# Changes to a minibinder against a DUF4874 domain-containing protein

The target was a DUF4874 domain-containing protein from leotiomyceta.

Target sequence: MKVAGLLAFGAALQQAAAVGFTTYKQIYEGTDNSGEISYSEPDRSTTLFLYIQILPYGGDHSDIISDFKTLAQNYGSQGIAVIPRVRYGFANGTITTEPSSDILLPDVALFAGVFGNITDTIDIPVLQAGFLGEWGEWHDGPYCQARGTADTAEDLEIKGEVVKTLQTSGLKVALRYPQDHSALVNGTRAVTLHDDCIFDGGFGGTDGGTWPTDDYDYWVAYTKEVASNNTFGGEGCNNAGDATYDWSDTSALCGSEGLAAYINSFEMAYLNDETPDPFETIFFGADDDATYAECIDAIQTALEQWS

Starting binder: ELTYEELEFLEEIEQAIHRFKNTGDPDDPEDVEFFLQSVLDLLDDFEEDQGEEAADKMVDMIFDR

All structures and binding effects described here were predicted by computation, and none was measured.

## Gln15→Lys + His18→Lys + Asp31→Gln

Relative to the starting binder, the first incumbent, Gln15→Lys + His18→Lys + Asp31→Gln probably bound far worse. In the binder's first helix, Gln15 and His18 had rested on target Trp135, with His18 also hydrogen-bonded to target Glu134. Asp31, in the second helix, had no lasting contact. The variant could not be placed reliably and was dropped; the lysines may have suited the tryptophan surface poorly.

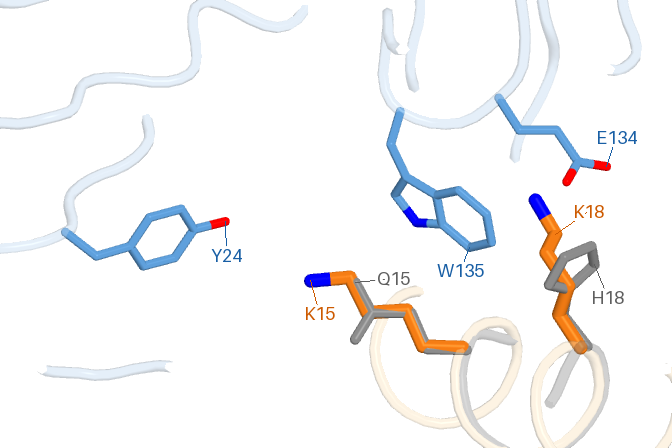
His18→Lys and Gln15→Lys laid onto the earlier pose near target Tyr24, Glu134 and Trp135, with old side chains gray, new ones orange and target residues blue. Only one of the repeated predictions is pictured each time, with dashes for its possible hydrogen bonds; only those that persist from model to model count as bonds in the text.

## Leu7→Tyr

With Leu7→Tyr, binding was likely to be poorer, and the incumbent stayed. Leu7, in the binder's first helix, had nestled against target Tyr28, Thr31 and Phe90. Tyrosine gave no dependable pose, perhaps because its larger ring did not fit the interface as it then stood.

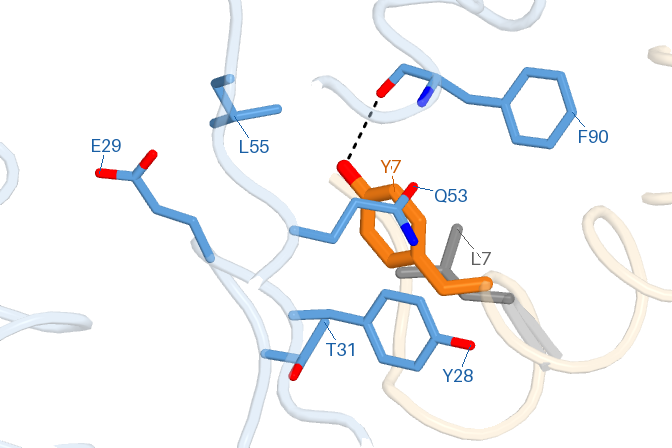
Leu7→Tyr near target Tyr28, Thr31 and Phe90.

## Thr23→Val

Thr23→Val left the predicted hold neither appreciably tighter nor looser, and was not kept. In the binder's first helix, threonine had only grazed target Ala240, and valine only grazed target Thr206 and Asp207, so the lost hydroxyl apparently mattered little.

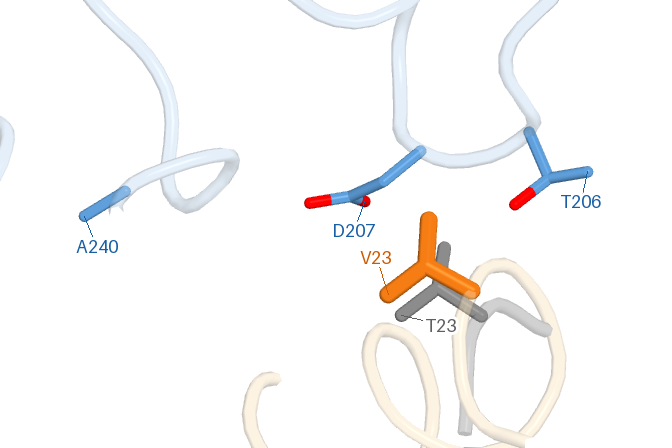
Thr23→Val near target Thr206, Asp207 and Ala240.

## Tyr4→Glu + Leu7→Phe

The binder was changed by Tyr4→Glu + Leu7→Phe, and a large predicted impairment followed. First-helix Tyr4 had hydrogen-bonded to the backbone of target Gln26 and lain against Gln26, Tyr28 and Glu36. No reliable pose emerged, and the incumbent stayed. Losing that ring or crowding the site of binder Leu7 could each have contributed.

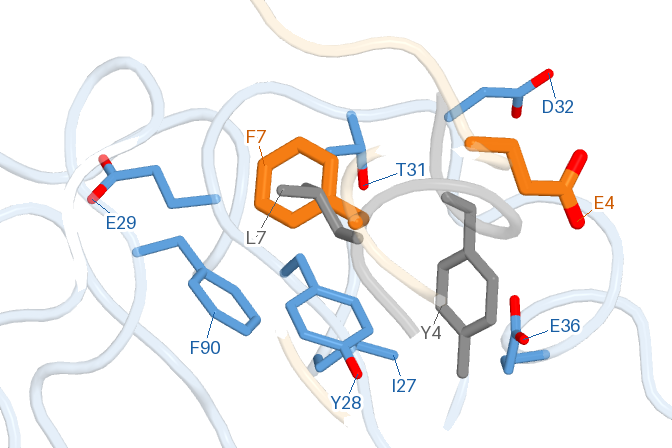
Tyr4→Glu + Leu7→Phe near target Tyr28, Glu36 and Phe90.

## Glu11→Asn + Met61→Leu

The Glu11→Asn + Met61→Leu variant showed better predicted binding and became the incumbent. First-helix Glu11 had hydrogen-bonded to target Tyr28 and Gln53 and formed a salt bridge with Arg87. The shorter, neutral asparagine bonded to target Gln26 and Gln53, still resting on Phe90. Binder Glu8 gained packing and a hydrogen bond with target Tyr28, and the backbone of binder Leu2 bonded to target Thr31.

Third-helix position 61 made no steady contact either way. Asparagine therefore seemed the likelier cause, perhaps by letting the helix settle differently, but neither change was tested alone.

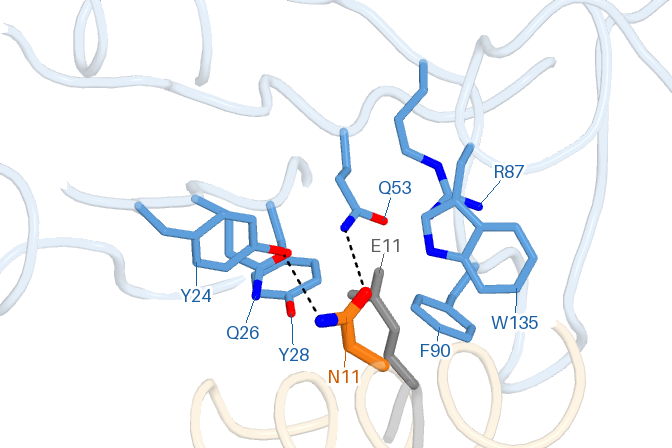
Glu11→Asn near target Gln26, Tyr28, Gln53 and Arg87.

## Tyr4→Ile + Arg19→Phe

When the binder carried Tyr4→Ile + Arg19→Phe, its predicted affinity fell steeply. Binder Tyr4 had bonded to target Gln26 and Thr31 and packed against Tyr28, Thr31 and Glu36, while first-helix Arg19 had leaned on target Asn238. The variant lacked a trustworthy pose and was dropped. Isoleucine offers neither ring nor hydroxyl, a plausible cost, though phenylalanine may also have hurt.

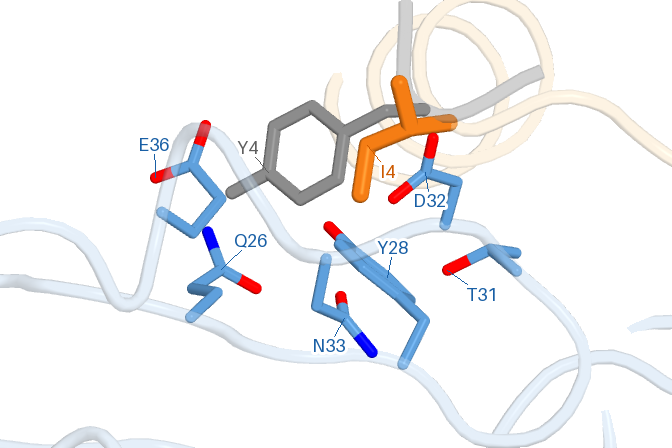
Tyr4→Ile near target Gln26, Tyr28, Thr31 and Glu36.

## Asn11→His + Glu14→Ile + Ile17→Asp

Relative to the incumbent, Asn11→His + Glu14→Ile + Ile17→Asp probably bound far worse and was set aside. In the binder's first helix, Asn11 had bonded to target Gln26 and Gln53, Glu14 had paired with target Arg87 beside Phe90, Ile95 and Trp135, and binder Ile17 had brushed target Ile95. No pose was convincing. Removing the salt bridge was one possible cause among several.

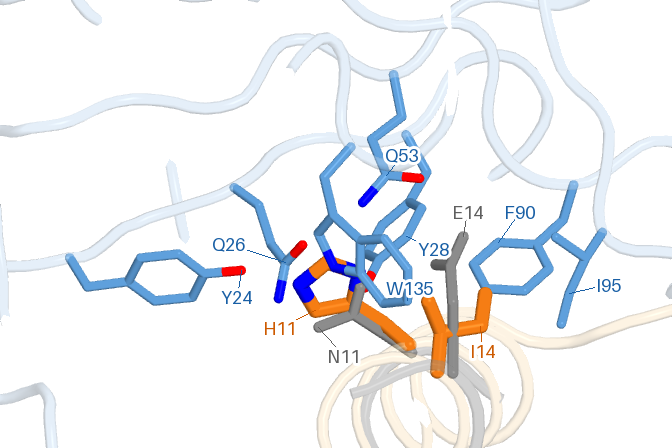
Asn11→His and Glu14→Ile laid onto the earlier pose near target Gln26, Gln53, Ile95 and Trp135.

## Leu10→Ala + Asn22→His + Thr23→Tyr

With Leu10→Ala + Asn22→His + Thr23→Tyr, all in the binder's first helix, binding was likely to be better, and this variant became the incumbent. Alanine kept leucine's contact with target Phe90 but not Gly93. Where asparagine had skimmed target His139 and Gly208, histidine packed against His139 and hydrogen-bonded to Glu134. Tyrosine traded threonine's bond to the target Ala240 backbone for packing on Asn239.

Binder Leu2 and Ile62 also reached target Phe90, possibly because alanine made room. No single change could be credited.

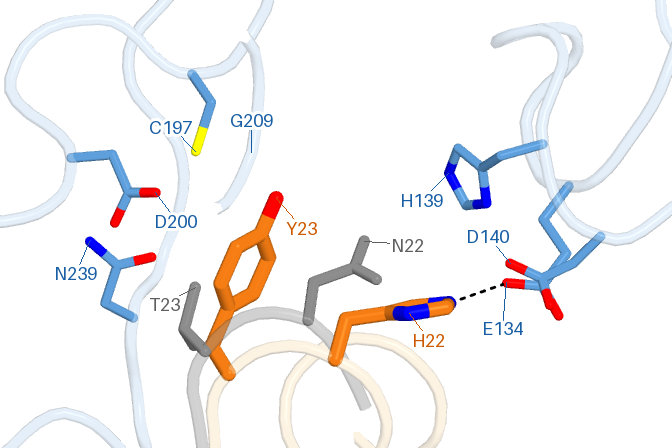
Thr23→Tyr and Asn22→His near target Glu134, His139 and Asn239.

## Glu8→Lys + Asn11→Leu + Leu61→Lys

Glu8→Lys + Asn11→Leu + Leu61→Lys loosened the predicted hold and was not kept. In a different pose, binder Lys8 lay on target Gly30, without glutamate's bonds to Gln26 and Tyr28. Binder Leu11 exchanged a hydrogen bond to target Gln53 for packing on Tyr28, Gln53, Leu55 and Phe90. Binder position 61 left target Gly93 and scarcely reached Ile95. The added nonpolar contact apparently did not repay the lost bonds.

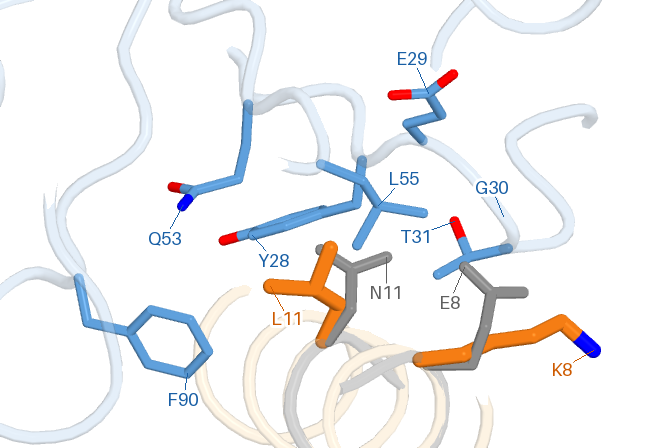
Asn11→Leu and Glu8→Lys near target Tyr28, Gly30 and Gln53, with the old binder laid onto the new pose.

## Leu7→Tyr

The incumbent was changed by Leu7→Tyr, and a predicted enhancement followed, so the change was carried forward. Tyrosine kept leucine's packing on target Tyr28 and Thr31, gave up Phe90, and hydrogen-bonded to the Glu29 backbone. Binder Asn11 switched its bond from target Gln53 to Tyr28. The same change had hurt the starting binder, so the intervening changes had presumably made room for the ring or aligned its hydroxyl.

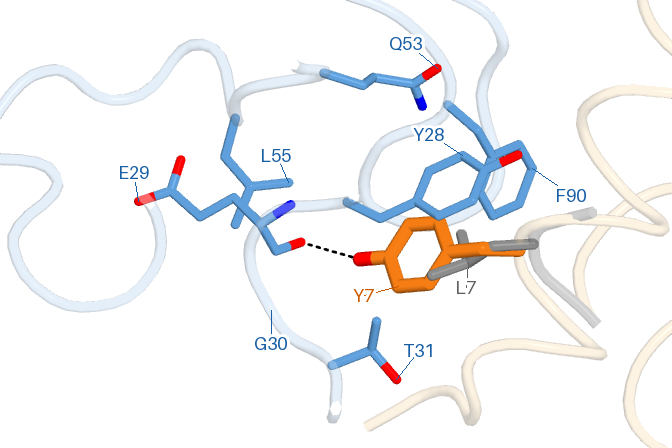
Leu7→Tyr near target Tyr28, Glu29 and Thr31.

## Tyr7→Glu

The Tyr7→Glu variant showed far poorer predicted binding and was discarded. It had no credible pose. Glutamate removed the ring that had covered target Tyr28 and Thr31, and its charge may have been unwelcome near target Glu29.

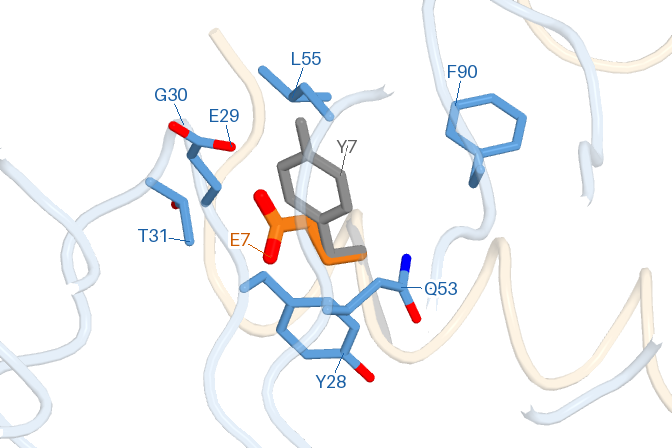
Tyr7→Glu laid onto the earlier pose near target Tyr28, Glu29 and Thr31.

## Tyr7→Lys + Arg19→His + His22→Tyr

When the binder carried Tyr7→Lys + Arg19→His + His22→Tyr, its computed affinity fell sharply, and the incumbent stayed. Lysine still touched target Tyr28, but lost Thr31 and bonded to the backbone of Phe90 instead of Glu29. Binder Tyr22 bonded to target Asp140 instead of Glu134 and lay against Arg147, Thr206 and Asp207. Binder position 19 remained marginal. Binder Leu61 lost target Phe90 and Gly93, and the lost packing may have outweighed new hydrogen bonds from binder His18 and Tyr23.

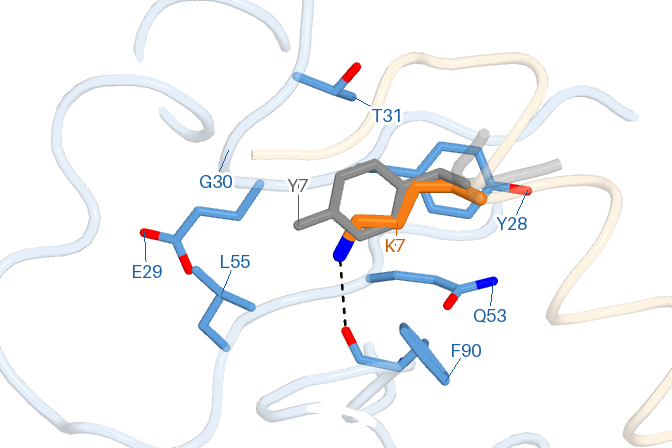
Tyr7→Lys near target Tyr28, Glu29 and Phe90.

## Tyr23→Asn + Leu61→Ala + Arg65→Lys

Relative to the incumbent, Tyr23→Asn + Leu61→Ala + Arg65→Lys probably bound far worse and was dropped. The pose shifted, and binder position 23 lost its faint contacts. Alanine replaced leucine's packing on target Phe90 and Gly93 with a backbone bond to Thr94. At the binder's tail, arginine had rested on target Gly93, whereas lysine merely brushed that loop. Thinner packing there was a plausible cause.

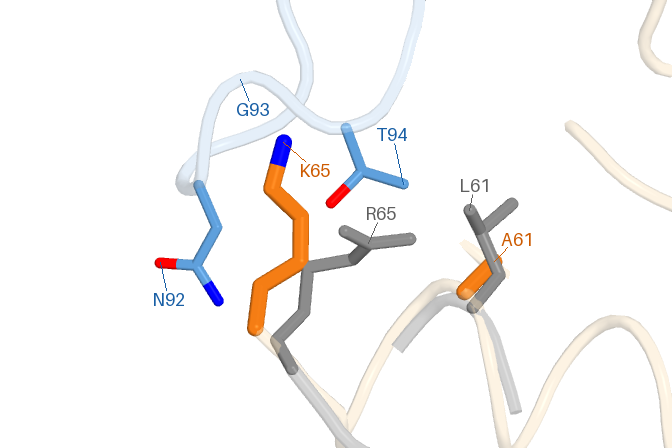
Leu61→Ala and Arg65→Lys near target Asn92, Gly93 and Thr94, with the old binder laid onto the new pose.

## Glu14→Lys

With Glu14→Lys, binding was likely to be far poorer, and the incumbent stayed. Binder Glu14 had formed a salt bridge with target Arg87 while lying against Ile95 and Trp135. Lysine yielded no reliable pose, presumably because reversing the charge turned attraction into repulsion.

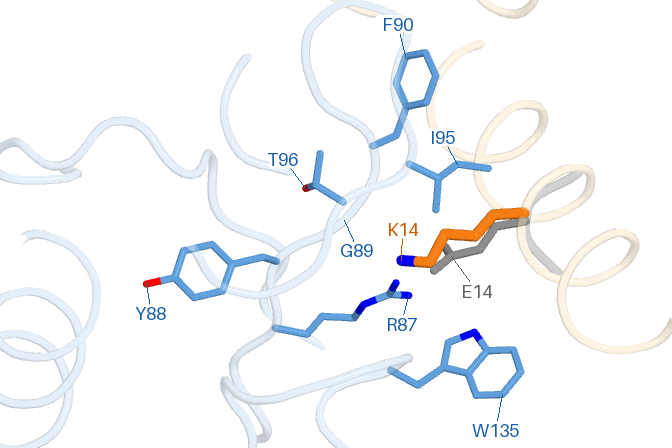
Glu14→Lys laid onto the earlier pose near target Arg87, Ile95 and Trp135.

## Tyr4→Arg + Ala10→Gly + Glu14→Arg

Tyr4→Arg + Ala10→Gly + Glu14→Arg made the modelled hold much looser and was not kept. In an altered pose, binder position 4 left the target's Gln26 and Tyr28 patch for Leu55 and Tyr57. Binder Arg14 lay on target Tyr28, Phe90 and Ala91 without the Arg87 salt bridge. Glycine hardly reached target Phe90 and may also have destabilized the helix.

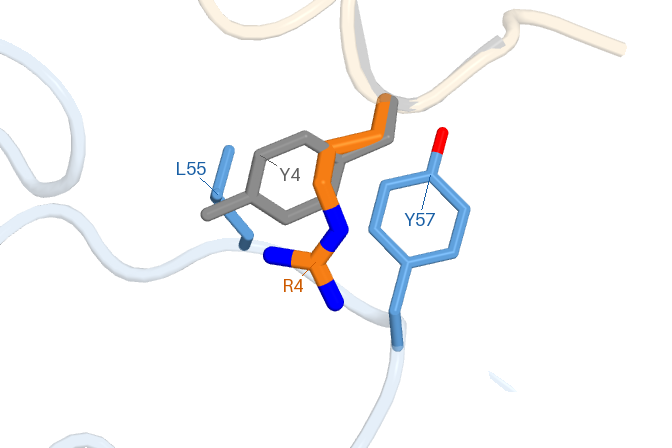
Tyr4→Arg near target Leu55 and Tyr57, with the old binder laid onto the new pose.

## Ala10→Trp + His18→Trp

The binder was changed by Ala10→Trp + His18→Trp, and a large predicted impairment followed, leaving the incumbent in place. Binder Trp10 covered target Gly93 as well as Phe90, and binder position 18 moved from target Glu134 to Trp135. Binder Tyr4 gained a bond to target Glu36, but it and binder Leu2 lost their backbone bonds to target Thr31, and Leu2 left Phe90. The added bulk may have pried away the binder's N-terminal end.

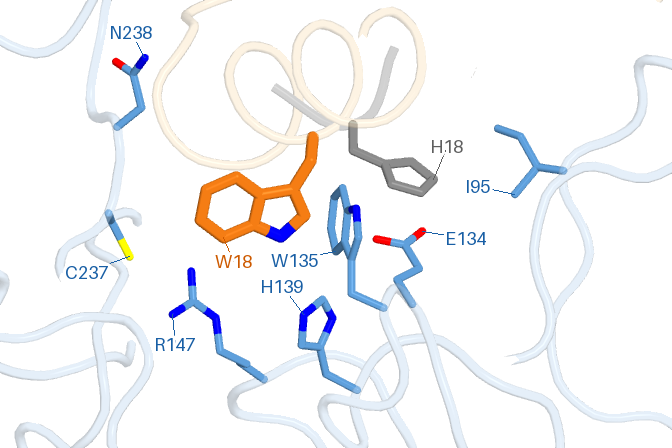
His18→Trp near target Glu134, Trp135 and His139.

## The best design and what the predictions favored

The best design carried Leu7→Tyr + Leu10→Ala + Glu11→Asn + Asn22→His + Thr23→Tyr + Met61→Leu. It was predicted to bind far better than the start, with a confidently modelled interface.

Final binder: ELTYEEYEFANEIEQAIHRFKHYGDPDDPEDVEFFLQSVLDLLDDFEEDQGEEAADKMVDLIFDR

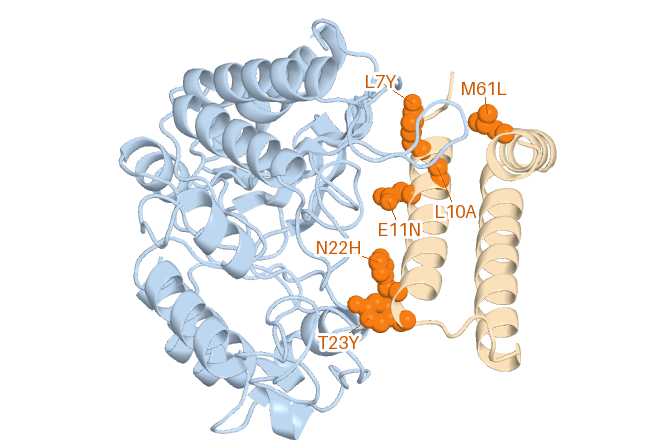
The final complex, with the target pale blue, the binder pale orange and changed side chains as orange spheres.

The predictions favored an interface carried mainly by the binder's first helix. Tyrosines at positions 4 and 7 packed on target Tyr28 and Thr31 and bonded to the target's backbone, although Tyr7 helped only after other changes. Glutamate at 14 paired with target Arg87. Single changes supported the choices at 7 and 14, while the other preferences were inferred from combinations.

Those combinations favored hydrogen-bonding side chains at binder positions 8 and 11, facing target Gln26 and Tyr28, and histidines at 18 and 22, facing target Glu134. Against target Phe90, they favored a small alanine at binder position 10 and a nonpolar leucine at 61. The predictions disfavored replacing either tyrosine with a charged residue, placing positive charge at 14, adding tryptophans at 10 and 18 together, and thinning the packing on target Phe90 and Gly93.